The target was a bacterial NUDIX hydrolase.

Target sequence: MYFNLFLKHKKNLIHYLIISISFKNIMKKPLYYYNQSAVIPFRRTENKTEVLLITSRKKKKWIIPKGIVEPDLLPSESAVKEAFEEAGVRGKISENSIGNYNQKKWGGLCNVKVYLMEVNVLFETWPEDFRDRKWVSIDDAPDQIDNQGLKKIITKLKSKHD

Starting minibinder sequence: MNGQLRAFLERHPEEKALYEFLSEKEGYSEEEALEILKLDYAEETGKSPEEVDEYFAKLERMYREENQ

Predicted complex (target, then binder):
């Protein structure tokens, strides 16, 4: 254990917070940060369709896997990456996005392309398994979602499934 | 690059801009920048320092296993 390093960080905590806050509030992000992709993982059992929701990093709300689209990835490839990293799933991703929505972040407006994934693998351990995850019926899922644009996409999806 | 730092930035590309700021503008070493990134991640997630240390180590292990 780095006892002396720990003490150094405790003394520098205020300095760290000031630097972090100033950077996040002042620094422009690269333009590709504002192009994101997300995925709605689903499974179908008999006449029942369920979608997989995960908690946000602070466990304050239910969301879907989402992240920035790095310059060397397609939006669908990024969505597959996020599905595994955040939700611990693999599956067949839709060829095209099923919709998009906007979300404010980093002082700007992110556009999030949404894909659909039919889950065929549910991992027991994954990178961000500190998140909770739950299967929710497609009928109940819109009520769990705060973002109005995402809520509309899921509601539209539930209409087509019926 | 430090193995934990590489593994973390691979899975958290949104943190690359903060790392570049710490390294290039503030002149922190990789070790110092890594500790600051851990503190930032702890604040973002509400995790304890010990939980964050475990997460960064987990990512490095997964990175090594994926390349074997």
């Amino acid at each position: 254990m780095y006892f002396n390093l720990f003490l150094k960080h405790k003394k520098n905590l205020i300095h760290y917070l000031i630097i972090s806050i100033s950077f996040k509030n002042i620094m422009k992000k690269p333009l590709y940060y504002y192009n994101q992709s997300a995925v709605i993982p689903f499974r179908r059992t008999e006449n029942k369709t369920e979608v997989l929701l995960i908690t946000s990093r602070k466990k304050k709300k239910w969301i879907i896997p989402k992240g920035i689209v790095e310059p060397d990835l397609l939006p669908s490839e990024s969505a597959v990456k996020e599905a595994f990293e955040e939700a611990g799933v693999r599956g067949k991703i839709s060829e095209n996005s099923i919709g998009n929505y906007n979300q404010k972040k980093w002082g700007g407006l992110c556009n999030v392309k949404v894909y659909l994934m039919e889950v065929n693998v549910l991992f027991e351990t994954w990178p961000e398994d500190f998140r909770d995850r739950k299967w929710v019926s497609i009928d109940d899922a819109p009520d769990q979602i705060d973002n109005q644009g995402l809520k509309k996409i899921i509601t539209k999806l539930k209409s087509k499934h019926d | 690059m430090n193995g934990q730092l590489r593994a973390f930035l691979e899975r958290h590309p949104e943190e690359k801009a903060l790392y570049e700021f710490l390294s290039e503008k503030e002149g922190y070493s990789e070790e110092e920048a890594l500790e600051i990134l851990k503190l930032d991640y702890a604040e973002e997630t509400g995790k304890s320092p010990e939980e964050v240390d475990e997460y960064f180590a987990k990512l490095e292990r997964m990175y090594r296993e994926e390349n074997q």

All structures and changes in binding described here came from computational predictions, not from measurements.

The first variant had tyrosine in place of Phe21, in the binder's second helix, and was a poorer predicted binder than the starting design. The phenylalanine had rested against the target's Ile19 and Phe23, whereas the tyrosine kept only Phe23. Elsewhere, binder Glu43 lost its salt bridge to target Lys58. The added hydroxyl may have shifted the ring on this hydrophobic patch, at least in this version of the binder.

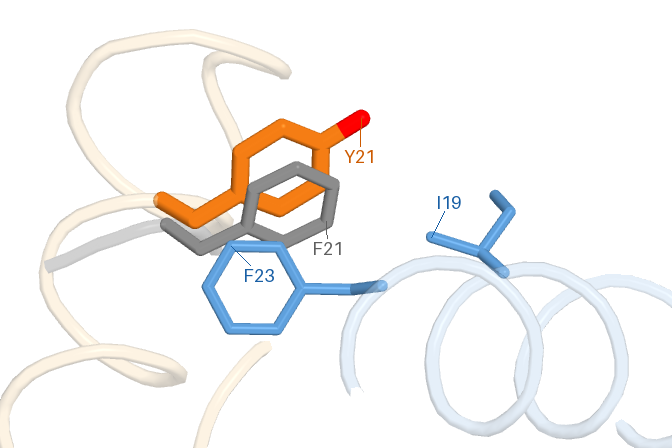
Tyrosine in place of binder Phe21 near target Ile19 and Phe23, with the old side chain gray, the new one orange and the target's residues blue. Throughout, dashed lines are the polar contacts of just the one model drawn; the description keeps to bonds found in a majority of the models.

With threonine in place of Glu10, in the first helix, predicted affinity fell. The glutamate had shared a backbone hydrogen bond with target Lys81, but the threonine made no lasting contact. Binder Met62 gained a contact with target Trp126, while binder Glu43 lost both its hydrogen bond and its salt bridge to target Lys58. Threonine branches close to the backbone and suits helices less well than glutamate, which may have disturbed the fit.

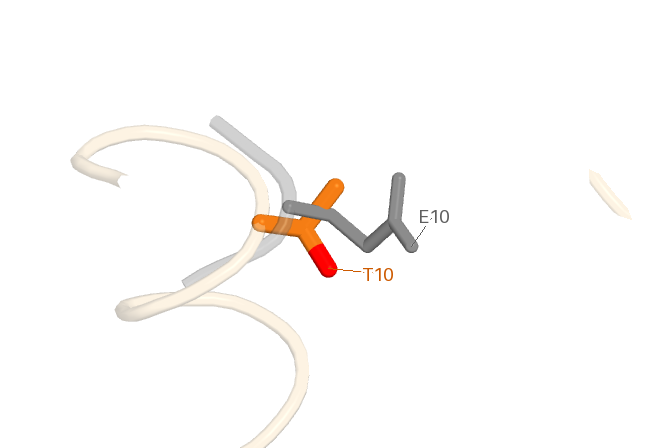
Threonine in place of binder Glu10, with no target residue close enough to be drawn.

A variant combining tyrosine in place of Phe21, aspartate in place of Glu44 and alanine in place of Glu54 came out behind in the prediction. This time the tyrosine retained target Ile19 and Phe23 and also reached Met27. Asp44, in the binder's third helix, preserved the salt bridge to target Lys24, and position 54, in the fourth helix, made no steady contact before or after. Binder Arg11 left target Pro127 and paired with Glu82 and Glu86, but came close to the like charge of Lys81. Binder Glu43 again lost its salt bridge. These indirect changes may have outweighed the gains.

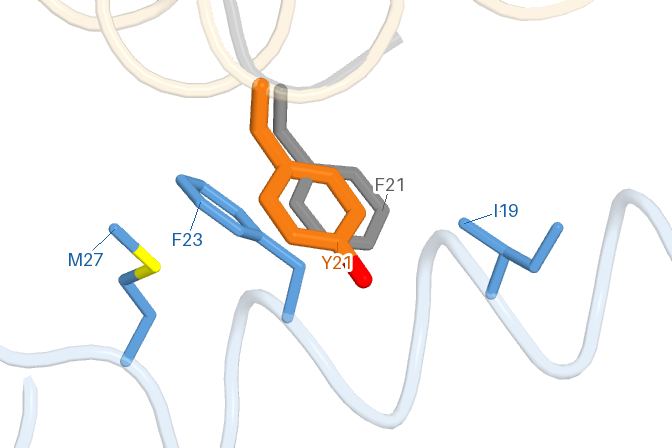
Tyrosine in place of binder Phe21, with target Ile19, Phe23 and Met27.

Asparagine in place of Glu10, phenylalanine in place of Lys16 and proline in place of Glu31 were together predicted to impair binding severely. The variant could not be placed reliably on the target, so its contacts were unknown. Binder Glu10 had bonded to target Lys81, and binder Lys16 had formed a salt bridge with target Glu70 that phenylalanine could not reproduce. Glu31 had no steady partner, but proline could have altered the binder's third helix.

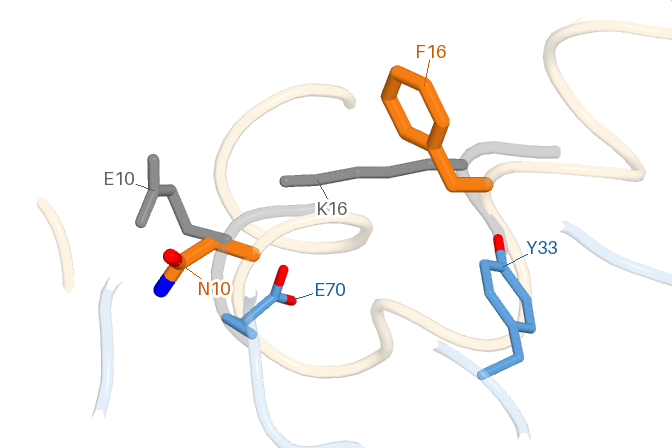
Asparagine in place of binder Glu10 and phenylalanine in place of binder Lys16, with target Tyr33 and Glu70.

The modelled interaction became much weaker with lysine in place of Ala17, isoleucine in place of Leu22 and leucine in place of Glu35. No dependable binding arrangement emerged. In the running best, still the starting design, Ala17 lay against target Phe23, Leu22 only grazed target Ile19, and Glu35 touched target His9. A long, charged lysine may have crowded the space that alanine occupied, although the other edits could also have contributed.

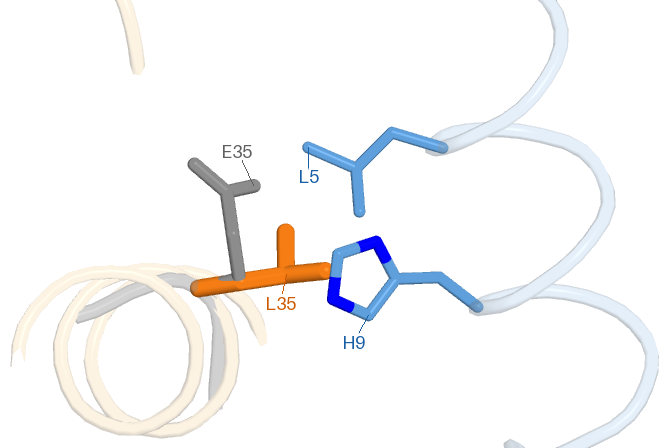
Leucine in place of binder Glu35 near target Leu5 and His9, with the variant laid onto the earlier design's pose.

Histidine in place of Glu43, in the third helix, gave a poorer predicted binder whose position on the target was uncertain. The glutamate had engaged target Lys58 through a salt bridge and a backbone hydrogen bond. Histidine carries no negative charge, so the result suggested that an acidic partner for this lysine was useful.

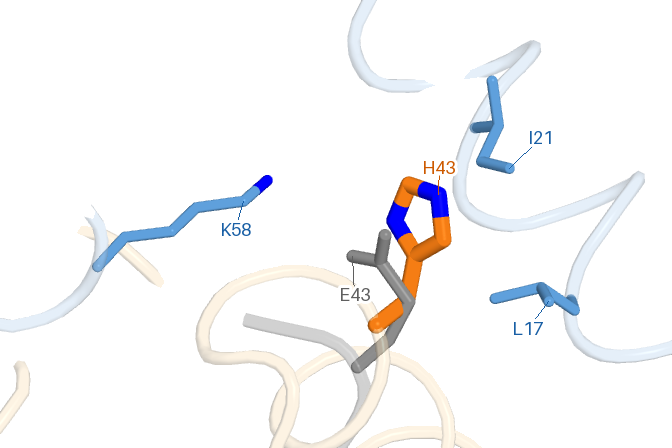
Histidine in place of binder Glu43, with target Leu17, Ile21 and Lys58.

With phenylalanine in place of Tyr55, in the fourth helix, predicted affinity fell sharply. The tyrosine had lain against target Glu128 and Phe130, and the variant had no trustworthy pose. The edit removed only a hydroxyl, which might have suited the partly polar surroundings or supported the binder's fold. No hydrogen bond from it to the target had been seen, however, and the contacts did not explain so large a loss.

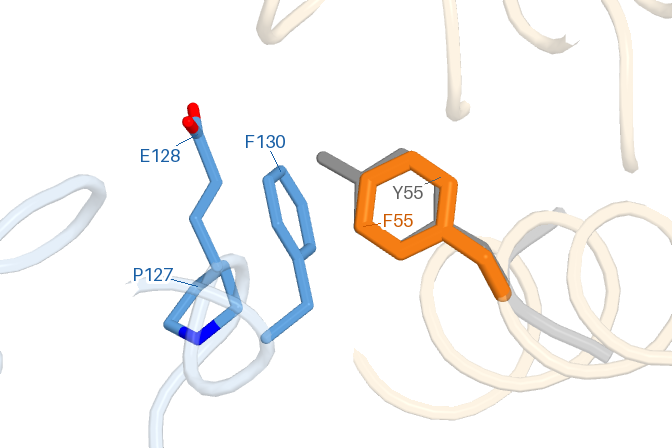
Phenylalanine in place of binder Tyr55 near target Pro127, Glu128 and Phe130, with the variant laid onto the earlier design's pose.

A variant with glutamine in place of Glu26, in the second helix, came out far behind in the prediction. The glutamate had merely brushed target Ile19, and the new complex was too uncertain to interpret. Removing a charge could have mattered within the binder, but the interface offered no explanation.

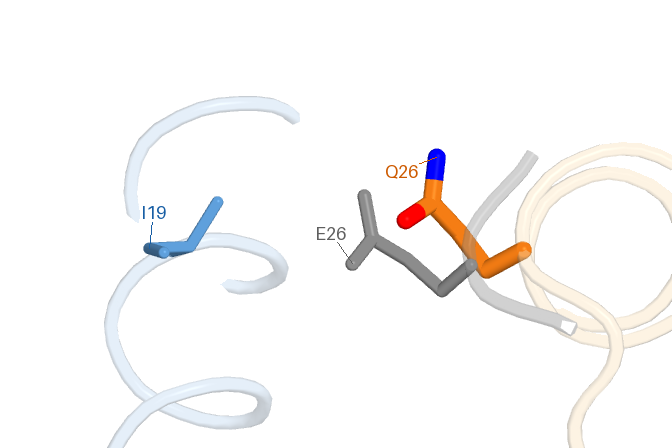
Glutamine in place of binder Glu26, with target Ile19.

Tyrosine in place of Phe21, aspartate in place of Glu44 and methionine in place of Lys47 together made a much better predicted binder. Tyr21 gave up target Ile19 but lay against Phe23 and Met27. The shorter Asp44 kept the salt bridge to target Lys24 and added another to Arg57. Met47, in the loop after the binder's third helix, touched target Phe130 as the lysine had, now offering the aromatic ring an uncharged, hydrophobic neighbor.

The earlier variant containing Tyr21 and Asp44 had lost ground, which made methionine a plausible source of the difference. That variant had also carried Ala54, however, so the comparison did not isolate it. All three edits were carried forward in the new running best.

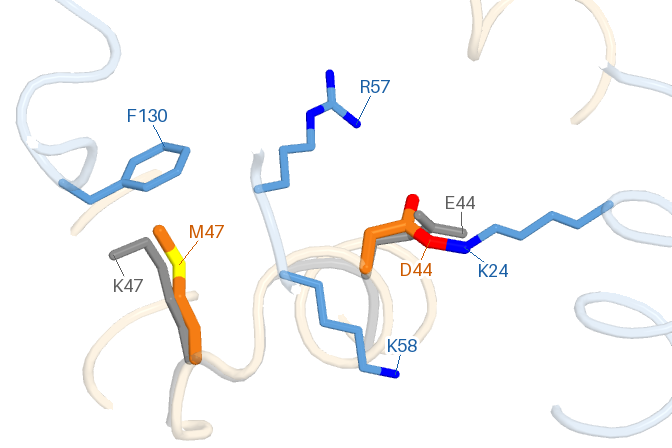
Aspartate in place of binder Glu44 and methionine in place of binder Lys47, with target Lys24, Arg57, Lys58 and Phe130.

Tryptophan in place of Glu15, threonine in place of Ala17 and leucine in place of Tyr55 greatly weakened the modelled interaction. In the second helix, Trp15 settled against target Arg57, which the glutamate had hardly reached. Thr17 hydrogen-bonded to target Tyr33, where alanine had made a backbone bond, but lost alanine's contact with target Phe23. Leu55 only skimmed target Phe130, against which the tyrosine had rested. Binder His12 gained a hydrogen bond to target Glu128, while binder Lys58 lost one to the backbone of target Pro127. The new contacts apparently did not compensate for the looser fit at the two phenylalanines.

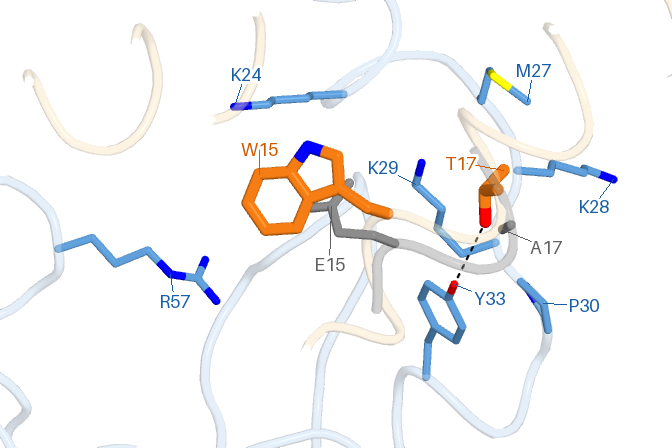
Threonine in place of binder Ala17 and tryptophan in place of binder Glu15, with target residues including Met27, Pro30, Tyr33 and Arg57.

Predicted affinity dropped steeply with methionine in place of Glu14, tyrosine in place of Leu39 and tryptophan in place of Glu43. Met14, in the second helix, touched a broad patch including target Met27, Tyr33 and Trp106, but gave up glutamate's salt bridge to Arg57 and backbone bond with Tyr33. In the third helix, position 39 moved from target Leu17 to Leu13, and Trp43 exchanged salt bridges with target Lys24 and Lys58 for contact with Leu17 and Ile21. Despite some added packing elsewhere, binder Pro13, Lys16 and Ala17 lost links to target Ile68, Glu70 and Tyr33, respectively. Hydrophobic contact seemed a poor substitute for the charge pairs.

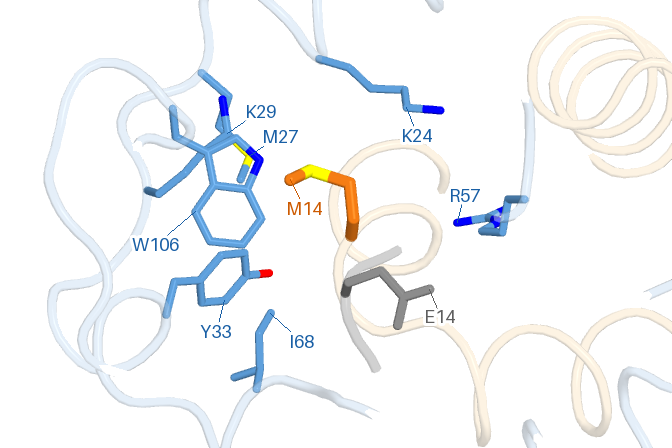
Methionine in place of binder Glu14, with target residues including Met27, Tyr33, Arg57 and Trp106.

A variant with lysine in place of Arg11, tyrosine in place of His12 and phenylalanine in place of Leu18 was a far poorer predicted binder. It found no reliable seat on the target. Arg11, in the first helix, had paired with target Glu85 and touched Pro127. His12, in the following loop, had hydrogen-bonded to target Arg57, and Leu18, in the second helix, had met target Phe23. Each edit preserved some chemical character but changed the shape, and any of them might have spoiled a close fit.

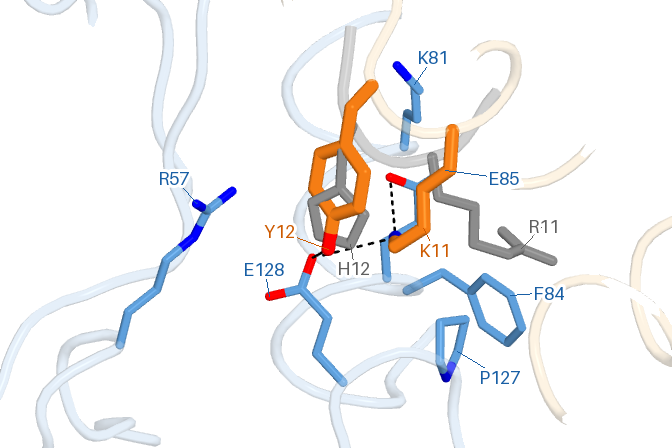
Lysine in place of binder Arg11 and tyrosine in place of binder His12, with target residues including Arg57, Glu85 and Pro127.

Phenylalanine in place of Tyr41, in the third helix, was predicted to improve binding. In the running best the tyrosine had made only glancing contact with target Arg57, Glu128 and Phe130. The phenylalanine sat firmly against Arg57 and Phe130, and binder His12 gained a contact with target Glu128. Losing the hydroxyl probably let the ring settle closer to its neighbors. The same exchange had been costly at binder position 55, so its value depended on the surroundings. Phe41 joined the running best.

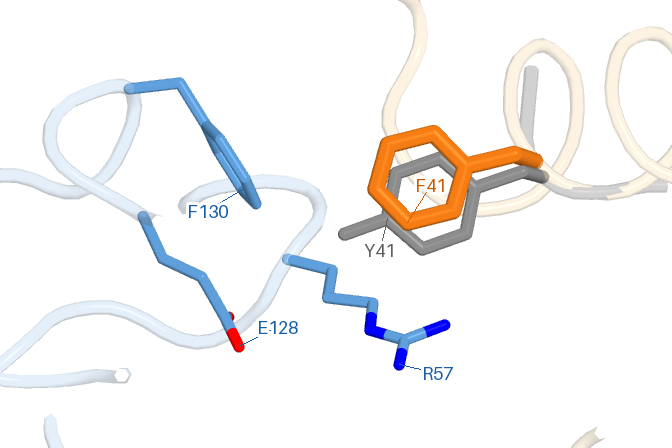
Phenylalanine in place of binder Tyr41, with target Arg57, Glu128 and Phe130.

With alanine in place of the binder's Lys58, in the fourth helix, the modelled interaction became far weaker and the pose uncertain. The lysine had hydrogen-bonded to the backbone of target Trp126 and Pro127, lain along Pro127 and formed a salt bridge with Asp129. Alanine had neither the reach nor the charge to do this, and the edit probably removed an anchor on that target loop.

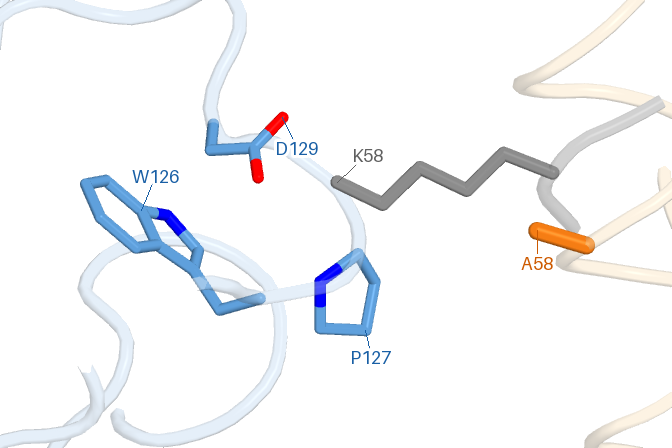
Alanine in place of binder Lys58, with target Trp126, Pro127 and Asp129.

Aspartate in place of Glu10, threonine in place of Asp40 and phenylalanine in place of Asp44 left the design far behind in the prediction. Its placement could not be trusted. Binder Glu10 had bonded to target Lys81, while binder Asp40 and Asp44 had both paired with target Lys24, and Asp44 also with Arg57. Removing both acids from the third helix plausibly left this positive patch poorly matched, though the edit at position 10 may have added to the loss.

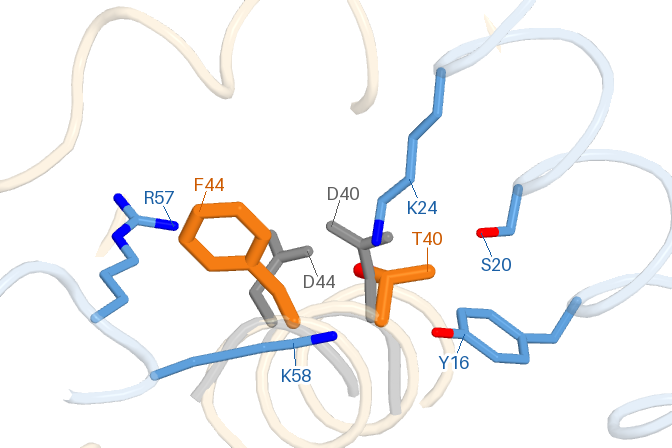
Phenylalanine in place of binder Asp44 and threonine in place of binder Asp40 near target residues including Lys24 and Arg57, with the variant laid onto the earlier design's pose.

A combination of aspartate in place of Glu14, phenylalanine in place of Leu22 and histidine in place of Thr45 was predicted to impair binding greatly. No convincing complex was obtained. Binder Glu14 had linked target Tyr33, Arg57 and Trp106, and aspartate may have been too short to span them. Leu22 had scarcely met target Ile19, while Thr45, in the third helix, had fitted against target Arg57 and Phe130. Larger rings at either position could also have caused crowding.

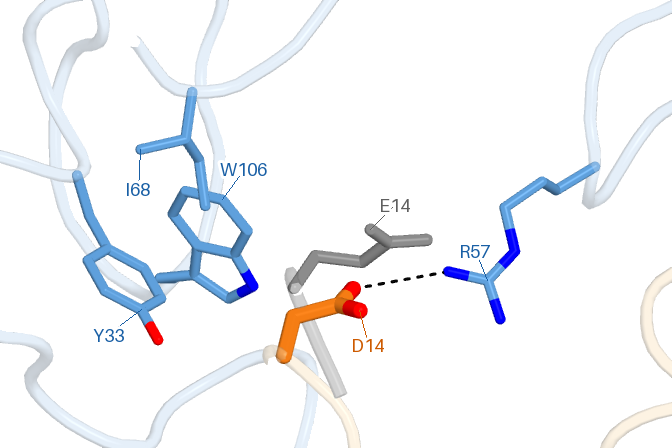
Aspartate in place of binder Glu14, with target Tyr33, Arg57, Ile68 and Trp106.

Arginine in place of the binder's Lys58 caused a large fall in predicted affinity. The arginine kept the salt bridge to target Asp129 and the hydrogen bond to the backbone of Trp126, but lost both the bond and the packing with Pro127. Binder Tyr55 and Leu59 also lost contact with target Glu128 and Pro127, respectively. Together with the alanine result, this suggested that the site needed lysine's slender shape as well as a positive charge.

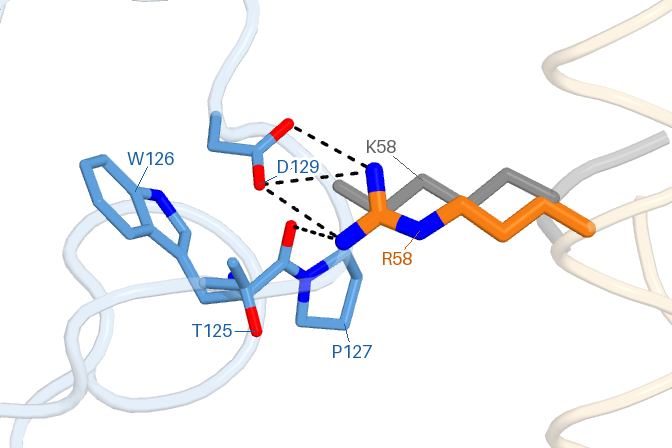
Arginine in place of binder Lys58, with target Thr125, Trp126, Pro127 and Asp129.

Tyrosine in place of His12, alanine in place of Asp40 and glutamate in place of Met47 produced a much poorer predicted binder. Its orientation was unresolved. Binder His12 had contacted target Arg57 and Glu128, Asp40 had paired with target Lys24, and Met47 had rested on target Phe130. The edits enlarged the first residue, neutralized the second and put a charge at the third, but their effects could not be separated.

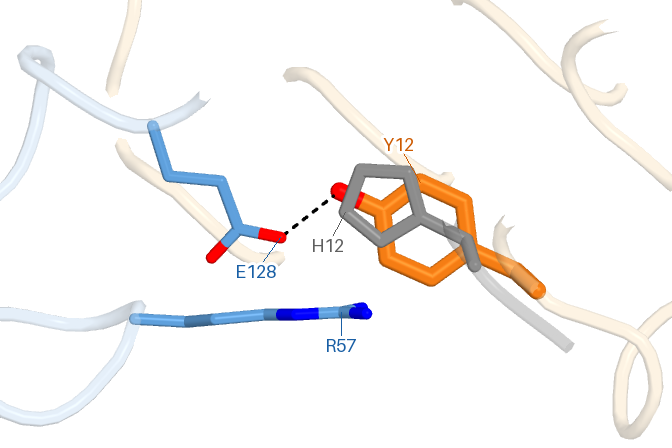
Tyrosine in place of binder His12, with target Arg57 and Glu128.

The best design overall had tyrosine in place of Phe21, phenylalanine in place of Tyr41, aspartate in place of Glu44 and methionine in place of Lys47. It was a far better predicted binder than the starting design, and its interface was modelled with confidence.

Final sequence: MNGQLRAFLERHPEEKALYEYLSEKEGYSEEEALEILKLDFAEDTGMSPEEVDEYFAKLERMYREENQ

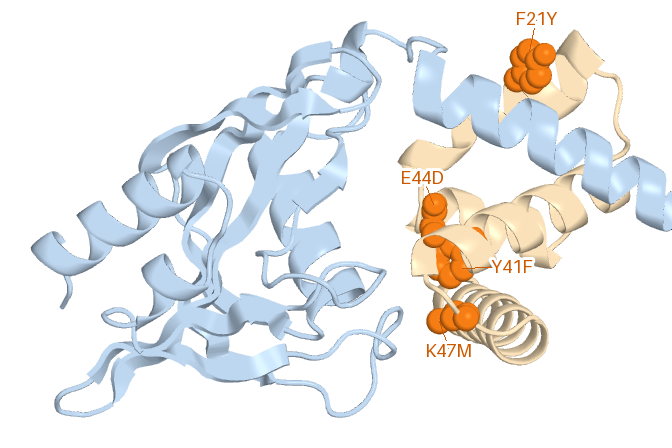
The whole final complex, with the target pale blue, the binder pale orange and the side chains that differ from the start as orange spheres.

The predictions favored a binder that met the target's Lys24, Arg57 and Lys58 with acids, supplied by Glu14, Asp40, Glu43 and Asp44. Around target Phe130 they favored the uncharged side chains of Phe41, Thr45, Met47 and Tyr55, with the hydroxyl absent at position 41 but retained at 55. The target loop from Trp126 to Asp129 was best served by lysine at binder position 58. Binder Leu18 and Tyr21 covered target Phe23, though the tyrosine came out ahead only in combination, and Ile36 and Leu39 covered target Tyr16. The small Ala17 fitted beside target Tyr33, while binder Arg11 and Lys16 answered target Glu85 and Glu70.

The single edits argued against replacing binder Glu10 with threonine, Glu26 with glutamine, Glu43 with histidine, Tyr55 with phenylalanine, or Lys58 with alanine or arginine. Less directly, the combined edits argued against trading salt bridges for hydrophobic bulk or enlarging closely fitted residues. The predictions favored keeping the charge pairs intact while refining the packing around target Phe130.